# Fitting a minibinder to a barstar domain

The target, a barstar (barnase inhibitor) domain-containing protein from Actinomycetes, presented a chemically mixed site. Aromatic and aliphatic side chains lay alongside histidines and charged loops, so a partner had to cover nonpolar surface without leaving polar groups buried and unpaired.

Target sequence: MQLTDLPQAKAWVAEVGTFDLRTFTLSNVSIAEACAVATLMSPEFIEYRGCILLRFVFDALDASGVDTWIDHFRGDVQAVETMVNHIHLWEFFKSQSEDEDEALVDLARRMATSWKCSARSQFPERVFAVEFDDGTNDYGPTLAIHTV

Starting 75-residue minibinder: RRRSLFELFEEFAKSKGFKSIKDFVESSSEEDVDALIEYLKENVPKISKFEILFFLSLFFSPDSDKFPVIMEKVK

This is the structural model for those sequences.
């Protein structure tokens, strides 16, 4: 699904007469929105008690929250990483059409690639697996990353 | 259109007379938290219990008296 196939882009073209990424982005995306998306696409990872964790999730849970989950899984690093580093795209973006549903799956697939690259760049001695699902659980696409 | 866990949480809190999610987190009882968990499971039945409980752990501080309630249900 191309951006230009989405209802918002089509409405923009109907109003403006042409599609250009510069003018579309200037008119439709705030700097705060762009920074949020950049954080999701290219997240920082941190190492905490042997686990490689998404920074934005670690910050939300705090060290005490992460400790509780580590203790629950009895120090099983992969189990902790799978729990902490797991997102549903529906929790970040609201889809209002079938076209947007498809675009969100495509976005999640791009995120999976970008997460793997980001994790490898930050922790080059570690091996990562990325789990991607296009929405079989009826709660939107999912993405997870853990060490192997 | 399916509602997110966050939207469901907001709606539940307001339906119980809380002004916001923050108000719910600060003022709810353990019974209110139990009812919330049940509400989320009913509305998103294919998502795992662990995923719902993890979602809620993002809002309840480890210092909160409700955090042990959430974690006990994980067990």
């Amino acid at each position: 699904m191309q951006l230009t196939d989405l209802p918002q882009a089509k409405a923009w073209v109907a109003e403006v007469g042409t599609f250009d990424l510069r003018t579309f982005t200037l008119s439709n995306v705030s700097i705060a929105e762009a920074c949020a998306v950049a954080t999701l696409m290219s997240p920082e990872f941190i190492e905490y008690r042997g686990c490689i964790l998404l920074r934005f999730v670690f910050d939300a849970l705090d060290a005490s929250g992460v400790d509780t989950w580590i203790d629950h899984f009895r120090g099983d690093v992969q189990a902790v990483e799978t729990m902490v580093n797991h997102i549903h795209l529906w929790e970040f973006f609201k889809s209002q059409s079938e076209d947007e549903d498809e675009a969100l799956v495509d976005l999640a697939r791009r995120m999976a690639t970008s997460w793997k690259c980001s994790a490898r760049s930050q922790f080059p001695e570690r091996v990562f697996a990325v789990e991607f699902d296009d929405g079989t659980n009826d709660y939107g696409p999912t993405l997870a990353i853990h060490t192997v | 259109r399916r509602r997110s866990l966050f939207e469901l949480f907001e709606e539940f809190a307001k339906s119980k007379g809380f002004k916001s999610i923050k108000d719910f987190v600060e003022s709810s009882s353990e019974e209110d938290v139990d009812a919330l968990i049940e509400y989320l499971k009913e509305n998103v039945p294919k998502i795992s219990k662990f995923e719902i409980l993890f979602f809620l752990s993002l809002f309840f501080s480890p210092d909160s008296d409700k955090f042990p309630v959430i974690m006990e249900k994980v067990k």

All structures and binding effects here were model predictions, and experiments might show otherwise. Each mutant was made from, and compared with, the current lead, the best design up to that point. Residues belong to the binder unless assigned to the target.

## The helical face and the N-terminal loop

The first mutant was R3->Q + F54->R. R3 had only grazed target Y139, whereas F54, in helix 4, had nestled among target L61, W69, M83 and V84. According to the model, the pair likely diminished binding. No reliable complex emerged, plausibly because arginine brought charge into a nonpolar pocket.

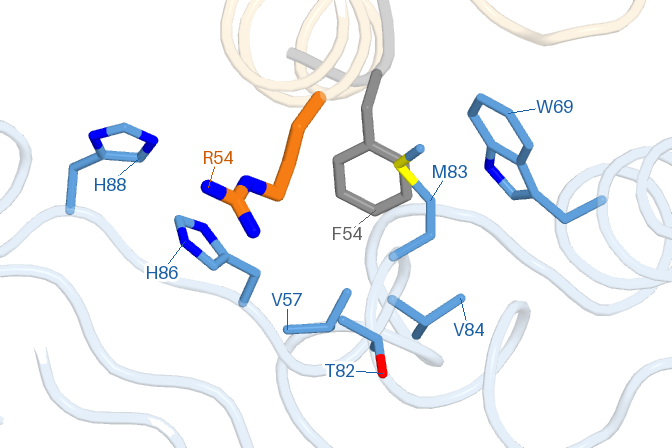
F54->R near target W69, M83 and V84, with the old side chain gray, the new one orange and target residues blue. Here and below, any dashes link polar atoms that lie close in one sampled model; the text goes by what most predictions agree on, which may be fewer bonds.

R2->L + M71->A changed a loop arginine lying against target W90 and a helix 5 methionine covering target T68 and W69. The pair was expected to weaken the complex greatly. The binder could not be placed with confidence, and the loss of methionine's long nonpolar chain was one possible cause.

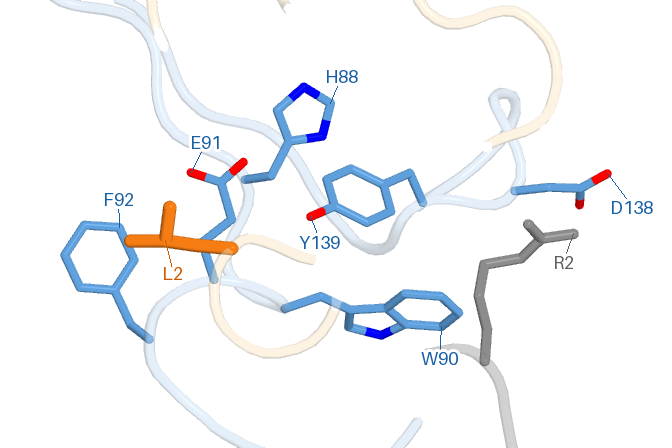
R2->L, superimposed on the earlier design's pose, near target W90 and E91.

In F50->I + V74->A, the helix 4 phenylalanine had touched target M83, and the helix 5 valine target W69 and H72. Scoring suggested much better binding, and this mutant became the current lead. I50 reached target W69 and H72 as well as M83, while A74 kept only target W69. The two smaller side chains may have let the helices settle more comfortably around that tryptophan.

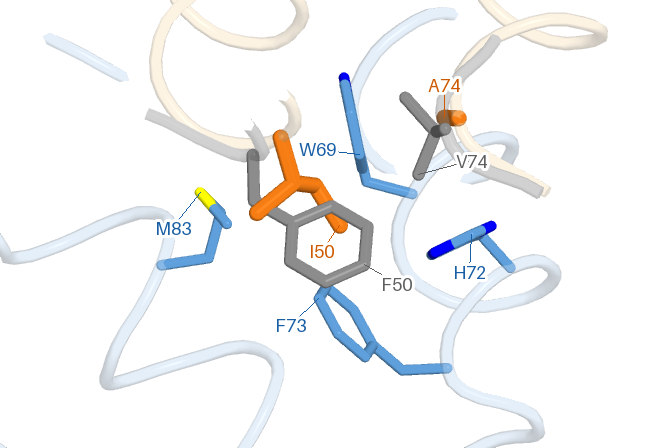
F50->I + V74->A beside target W69, H72 and M83.

S4->N + S57->I + F67->N spanned the interface. S4 had skimmed target W90, E91 and Y139, S57 in helix 4 had hydrogen-bonded to target W69, and F67 in helix 5 had rested on target T68. Introduced together, they severely compromised predicted affinity. The binding mode was unresolved, but isoleucine lacks serine's hydroxyl and asparagine lacks phenylalanine's broad face, and either loss could have mattered.

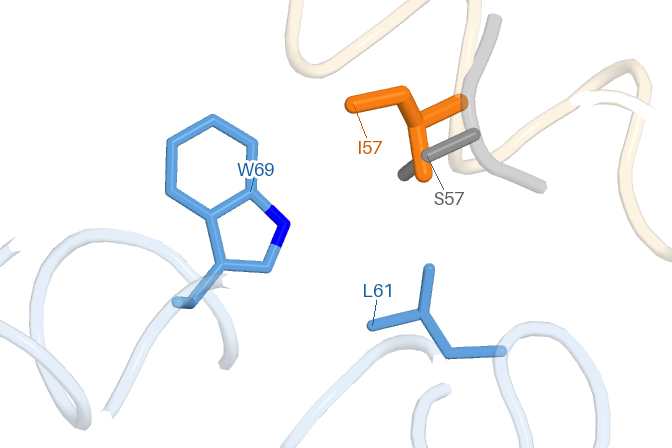
S57->I beside target L61 and W69.

## The rim around target Y139 and the helical contacts

L5->A + K75->E altered both ends of the chain. L5, in helix 1, had met target Y139 through packing and a backbone hydrogen bond, and K75 had brushed target H72. With both included, the binder was predicted to underperform the current lead. A5 made backbone hydrogen bonds to target E91 and Y139 but lost the packing, suggesting that such bonds could not stand in for side-chain bulk.

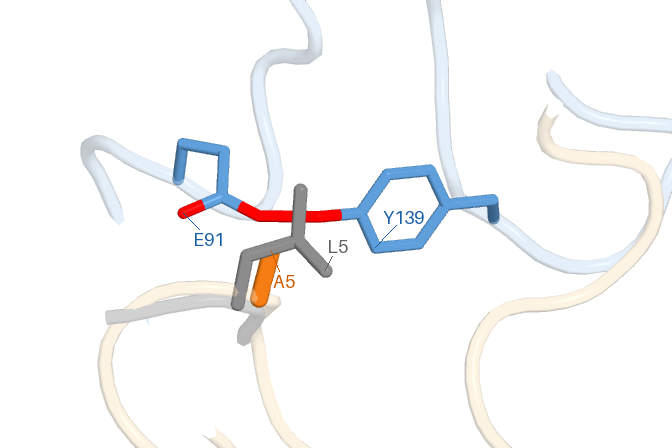
L5->A beside target E91 and Y139.

L5->N + A74->H replaced the same leucine at target Y139 and the alanine against target W69. From what the model said, binding likely diminished sharply. No dependable pose was found. Histidine may have crowded the tryptophan, or asparagine may have been too polar for the leucine's place.

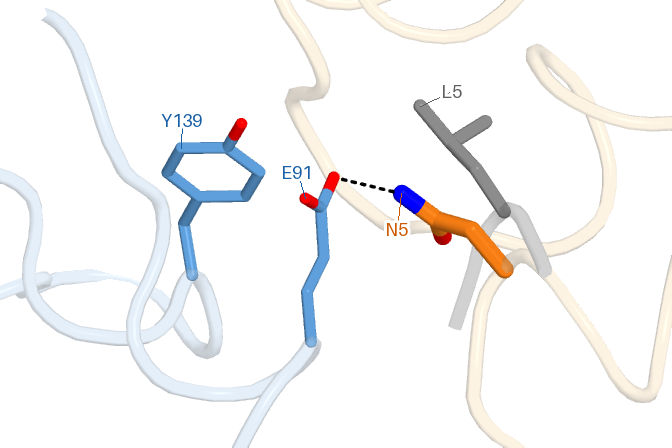
L5->N beside target E91 and Y139.

In I47->L + F55->M, the loop isoleucine had lain against target H88 and Y139, while F55 in helix 4 had no persistent partner. The pair was expected to leave the strength of the complex about unchanged. L47 kept both contacts, as suited a conservative replacement. M55 reached target E91 and L5 stopped packing against target Y139, so gains and losses perhaps balanced.

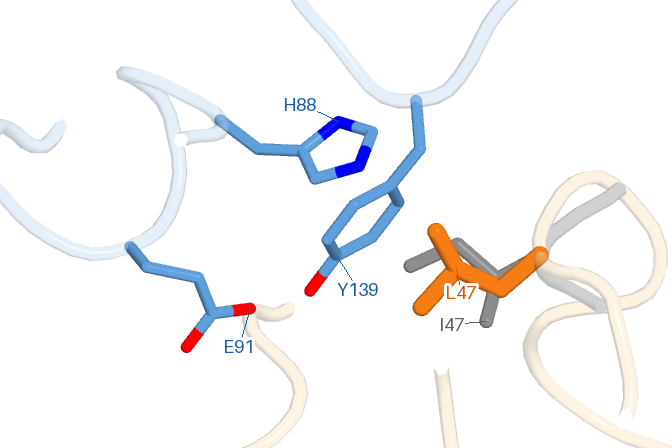
I47->L among target H88, E91 and Y139.

L58->S + A74->L changed a helix 4 leucine touching target L61 and the alanine at target W69. Scoring suggested far poorer binding, and the model settled on no clear arrangement. Serine probably gave up a leucine-to-leucine contact, while the larger residue at position 74 may have fitted badly.

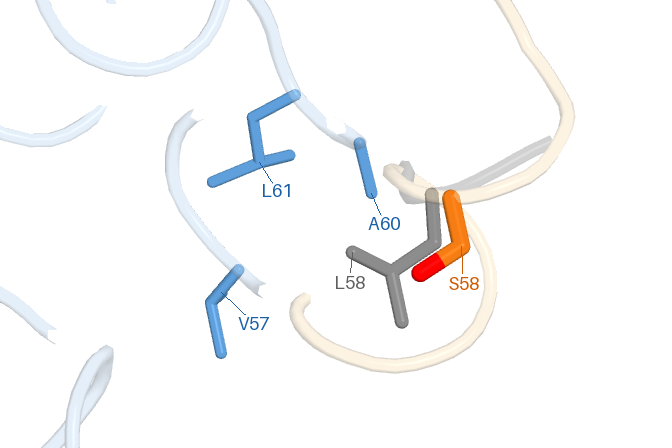
L58->S, superimposed on the earlier design's pose, near target V57, A60 and L61.

I47->T + A74->T put threonine where isoleucine had met target H88 and Y139 and where alanine had met target W69. The resulting computed affinity was compromised. T47 hydrogen-bonded to target D138 and kept target Y139 but left the histidine, and T74 made no lasting contact. The new polar bond apparently did not repay the lost packing, which included that of F54 against target L61.

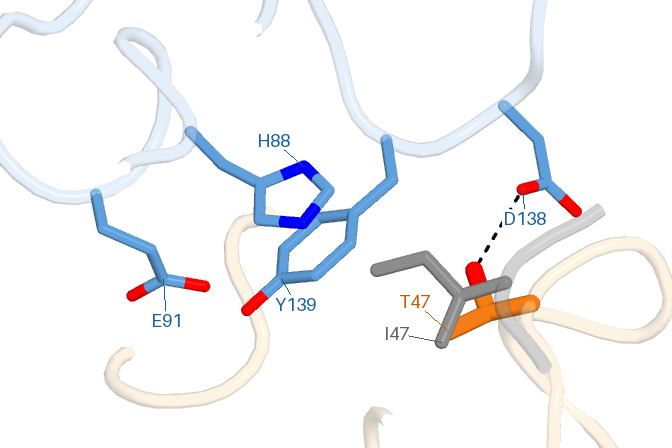
I47->T among target H88, D138 and Y139.

## The strand histidines and the adjoining pocket

L5->F + E51->K enlarged the leucine at target Y139 and reversed the charge of a helix 4 glutamate hydrogen-bonded to target H86 and H88. With both included, the binder was predicted to track the current lead closely. F5 spread over target H88, E91 and Y139, and K51 hydrogen-bonded to target H86. I47 lost its contacts, so the new ring may simply have taken over its role.

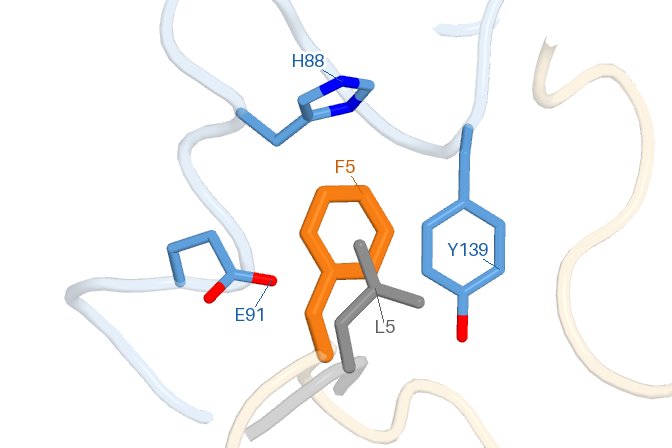
L5->F among target H88, E91 and Y139.

L5->M + E7->K + E51->Y revisited those contacts with target Y139, H86 and H88, and also changed a helix 1 glutamate paired with target K94. By the model's account, the trio likely diminished binding. M5 lay against target E91 and Y51 against both target histidines, but K7 found no steady partner. Exchanging a salt bridge for like charges was a plausible cost.

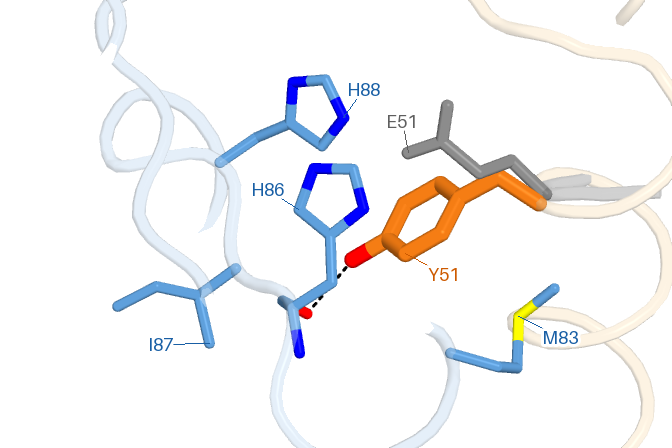
E51->Y beside target M83, H86 and H88.

L53->N + F54->V fell within helix 4, where L53 had grazed target W69 and F54 had filled the pocket of target V57, L61, W69, M83 and V84. The pair was expected to weaken the complex greatly. No trustworthy placement resulted, and valine was probably too short to span the pocket.

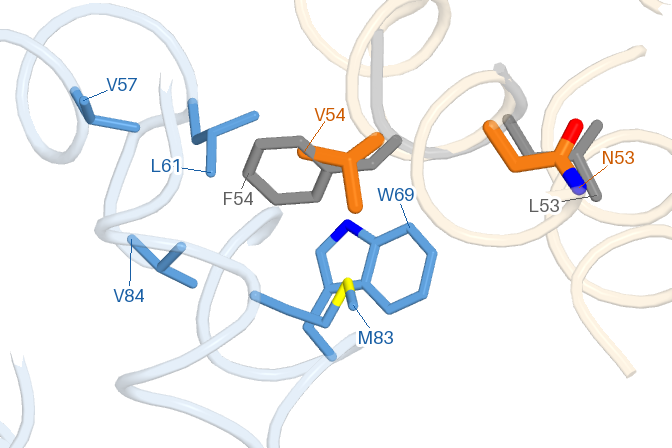
L53->N + F54->V near target V57, L61, W69, M83 and V84.

## The binder's loops and their surroundings

E38->D + I47->L combined a helix 3 position lacking stable target contact with the isoleucine at target H88 and Y139. Scoring suggested essentially unchanged binding. D38 remained unengaged, L47 touched only target Y139, and M71 gained target H72. Both replacements preserved side-chain character, which may explain the tolerance.

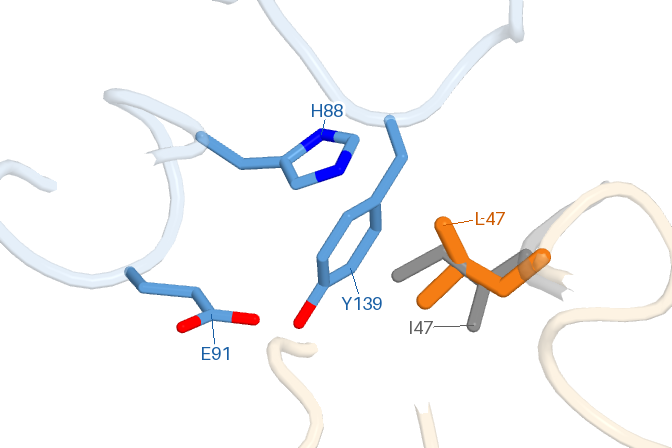
I47->L near target H88, E91 and Y139.

S4->E + E7->L replaced the serine skimming target W90, E91 and Y139 and the glutamate bridged to target K94. Together they gave a severely compromised predicted affinity and left the pose uncertain. Leucine could not form the salt bridge, and the new glutamate may have been repelled by target E91.

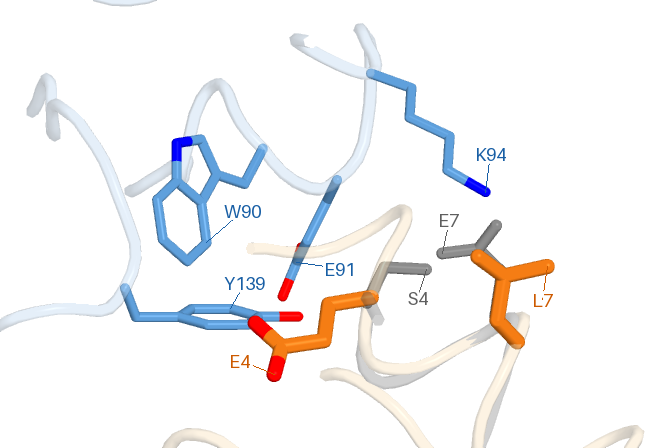
S4->E + E7->L, superimposed on the earlier design's pose, near target W90, E91, K94 and Y139.

R2->H + R3->K + K46->Q changed three basic loop residues. R2 had rested on target W90, R3 had grazed target Y139, and K46 had touched target N137 and D138. With all three included, the binder was predicted to outbind the current lead, which it replaced. H2 contacted target W90, K94 and S95, K3 made a backbone hydrogen bond to target Y139, and Q46 bonded to the backbone of target D138 while lying against target Y139. The more compact side chains may have fitted these loops better.

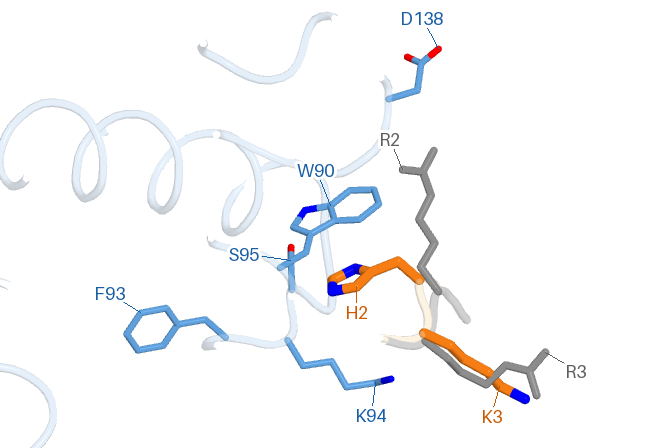
R2->H + R3->K near target W90, K94, S95 and D138.

L5->V + F54->W shortened the leucine, now against target E91, and enlarged the ring among target V57, L61, W69, M83 and V84. The model indicated that binding likely diminished greatly. W54 kept those neighbours and hydrogen-bonded to the backbone of target M83, and V5 touched target E91 and Y139. However, H2 lost its backbone bond to target K94, and positions 3 and 5 lost theirs to target Y139. Either the bulkier ring or the branched valine may have shifted the binder.

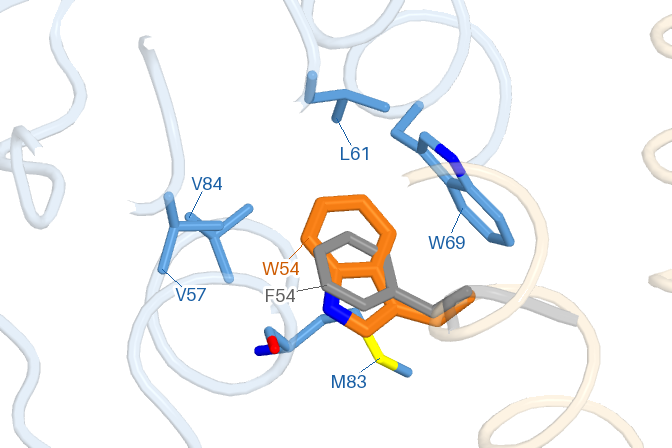
F54->W among target V57, L61, W69, M83 and V84.

I47->L + K66->Q changed the isoleucine at target H88 and Y139 and a helix 5 lysine without a regular target partner. The pair was expected to strengthen the complex and was carried forward in the current lead. L47 kept the same neighbours and Q66 stayed unengaged, while I50 lost target W69 and H72 and E51 lost its bond to target H86. These contacts did not explain the gain, and I47->L had earlier appeared only in neutral mutants.

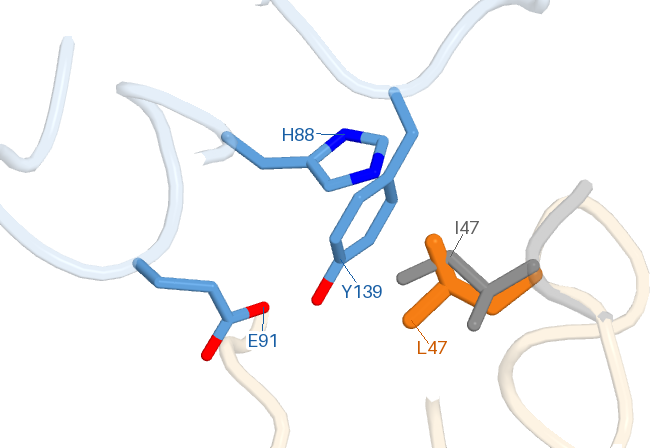
I47->L beside target H88, E91 and Y139.

S4->N + L5->I altered neighbours that had both leaned on target E91, with L5 also making backbone bonds to target E91 and Y139. Introduced into the binder, they compromised modelled affinity. N4 gained a hydrogen bond to the backbone of target W90, but I5 lost the one to target E91. Branching close to the main chain may have disturbed the start of helix 1.

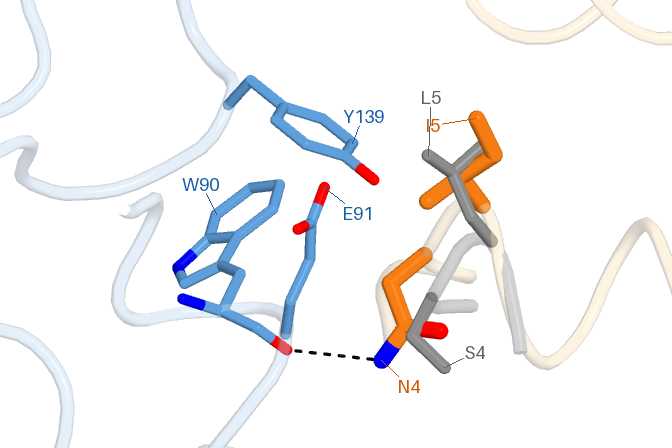
S4->N + L5->I beside target W90, E91 and Y139.

H2->R + K3->R + Q46->K restored the starting residues where H2 had touched target W90, K3 had brushed target Y139, and Q46 had engaged target D138 and Y139. With these included, the binder was predicted to underperform the current lead. The arginines made much the same contacts, but K46 merely rested on target D138, and S4 drew away from target E91. Loss of the glutamine's hydrogen bond and tyrosine contact was a likely contributor.

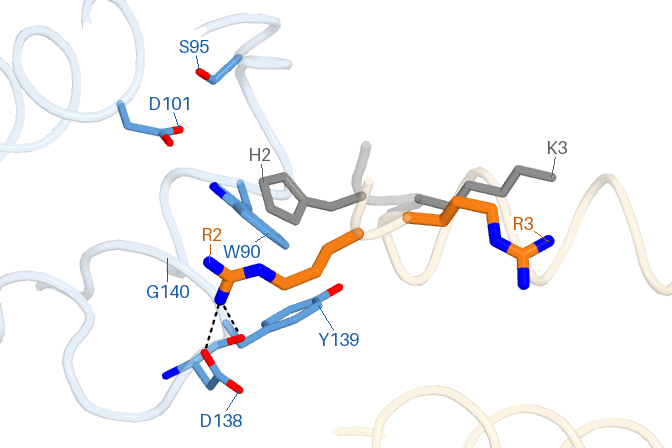
H2->R + K3->R near target W90, S95, D138 and Y139.

## The interface as a whole

The best design combined F50->I + V74->A, R2->H + R3->K + K46->Q and I47->L + K66->Q. It was predicted to bind far better than the start, and its interface was modelled with confidence.

Final sequence: RHKSLFELFEEFAKSKGFKSIKDFVESSSEEDVDALIEYLKENVPQLSKIEILFFLSLFFSPDSDQFPVIMEKAK

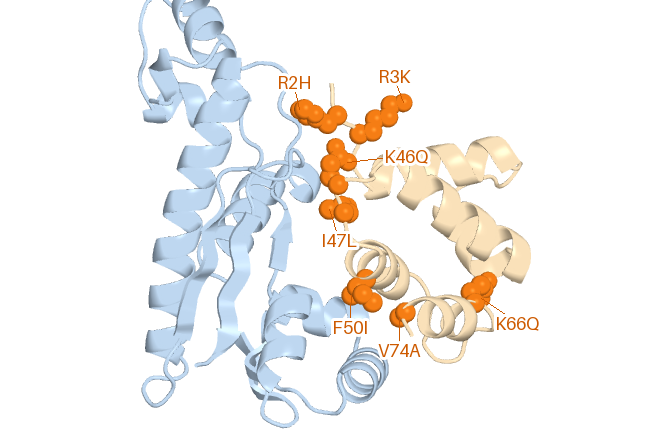
The final complex, with the target pale blue, the binder pale orange and side chains that differ from the start as orange spheres.

Because replacements always came in groups, preferences at single positions remained inferences. On the helical face, the predictions favored phenylalanine at position 54, in the pocket of target V57, L61, W69, M83 and V84. Around it they favored nonpolar L58, F67 and M71, a small hydrogen-bonding S57 at target W69, and the compact combination of I50 and A74.

At the rim, they favored a small S4 and leucine at position 5 against target E91, an acidic E7 opposite target K94, and an aliphatic residue at position 47 by target H88 and Y139. H2 at target W90, K3, and a neutral Q46 bonded to the backbone of target D138 were favored as a set. E51 bonded to target H88, although lysine was tolerated there alongside F5.

The predictions disfavored mutants that put a charged, smaller or larger residue at position 54, stripped the surrounding nonpolar side chains, enlarged position 4 or 74, or broke the salt bridge to target K94. Added hydrogen bonds were no guarantee of better predicted binding.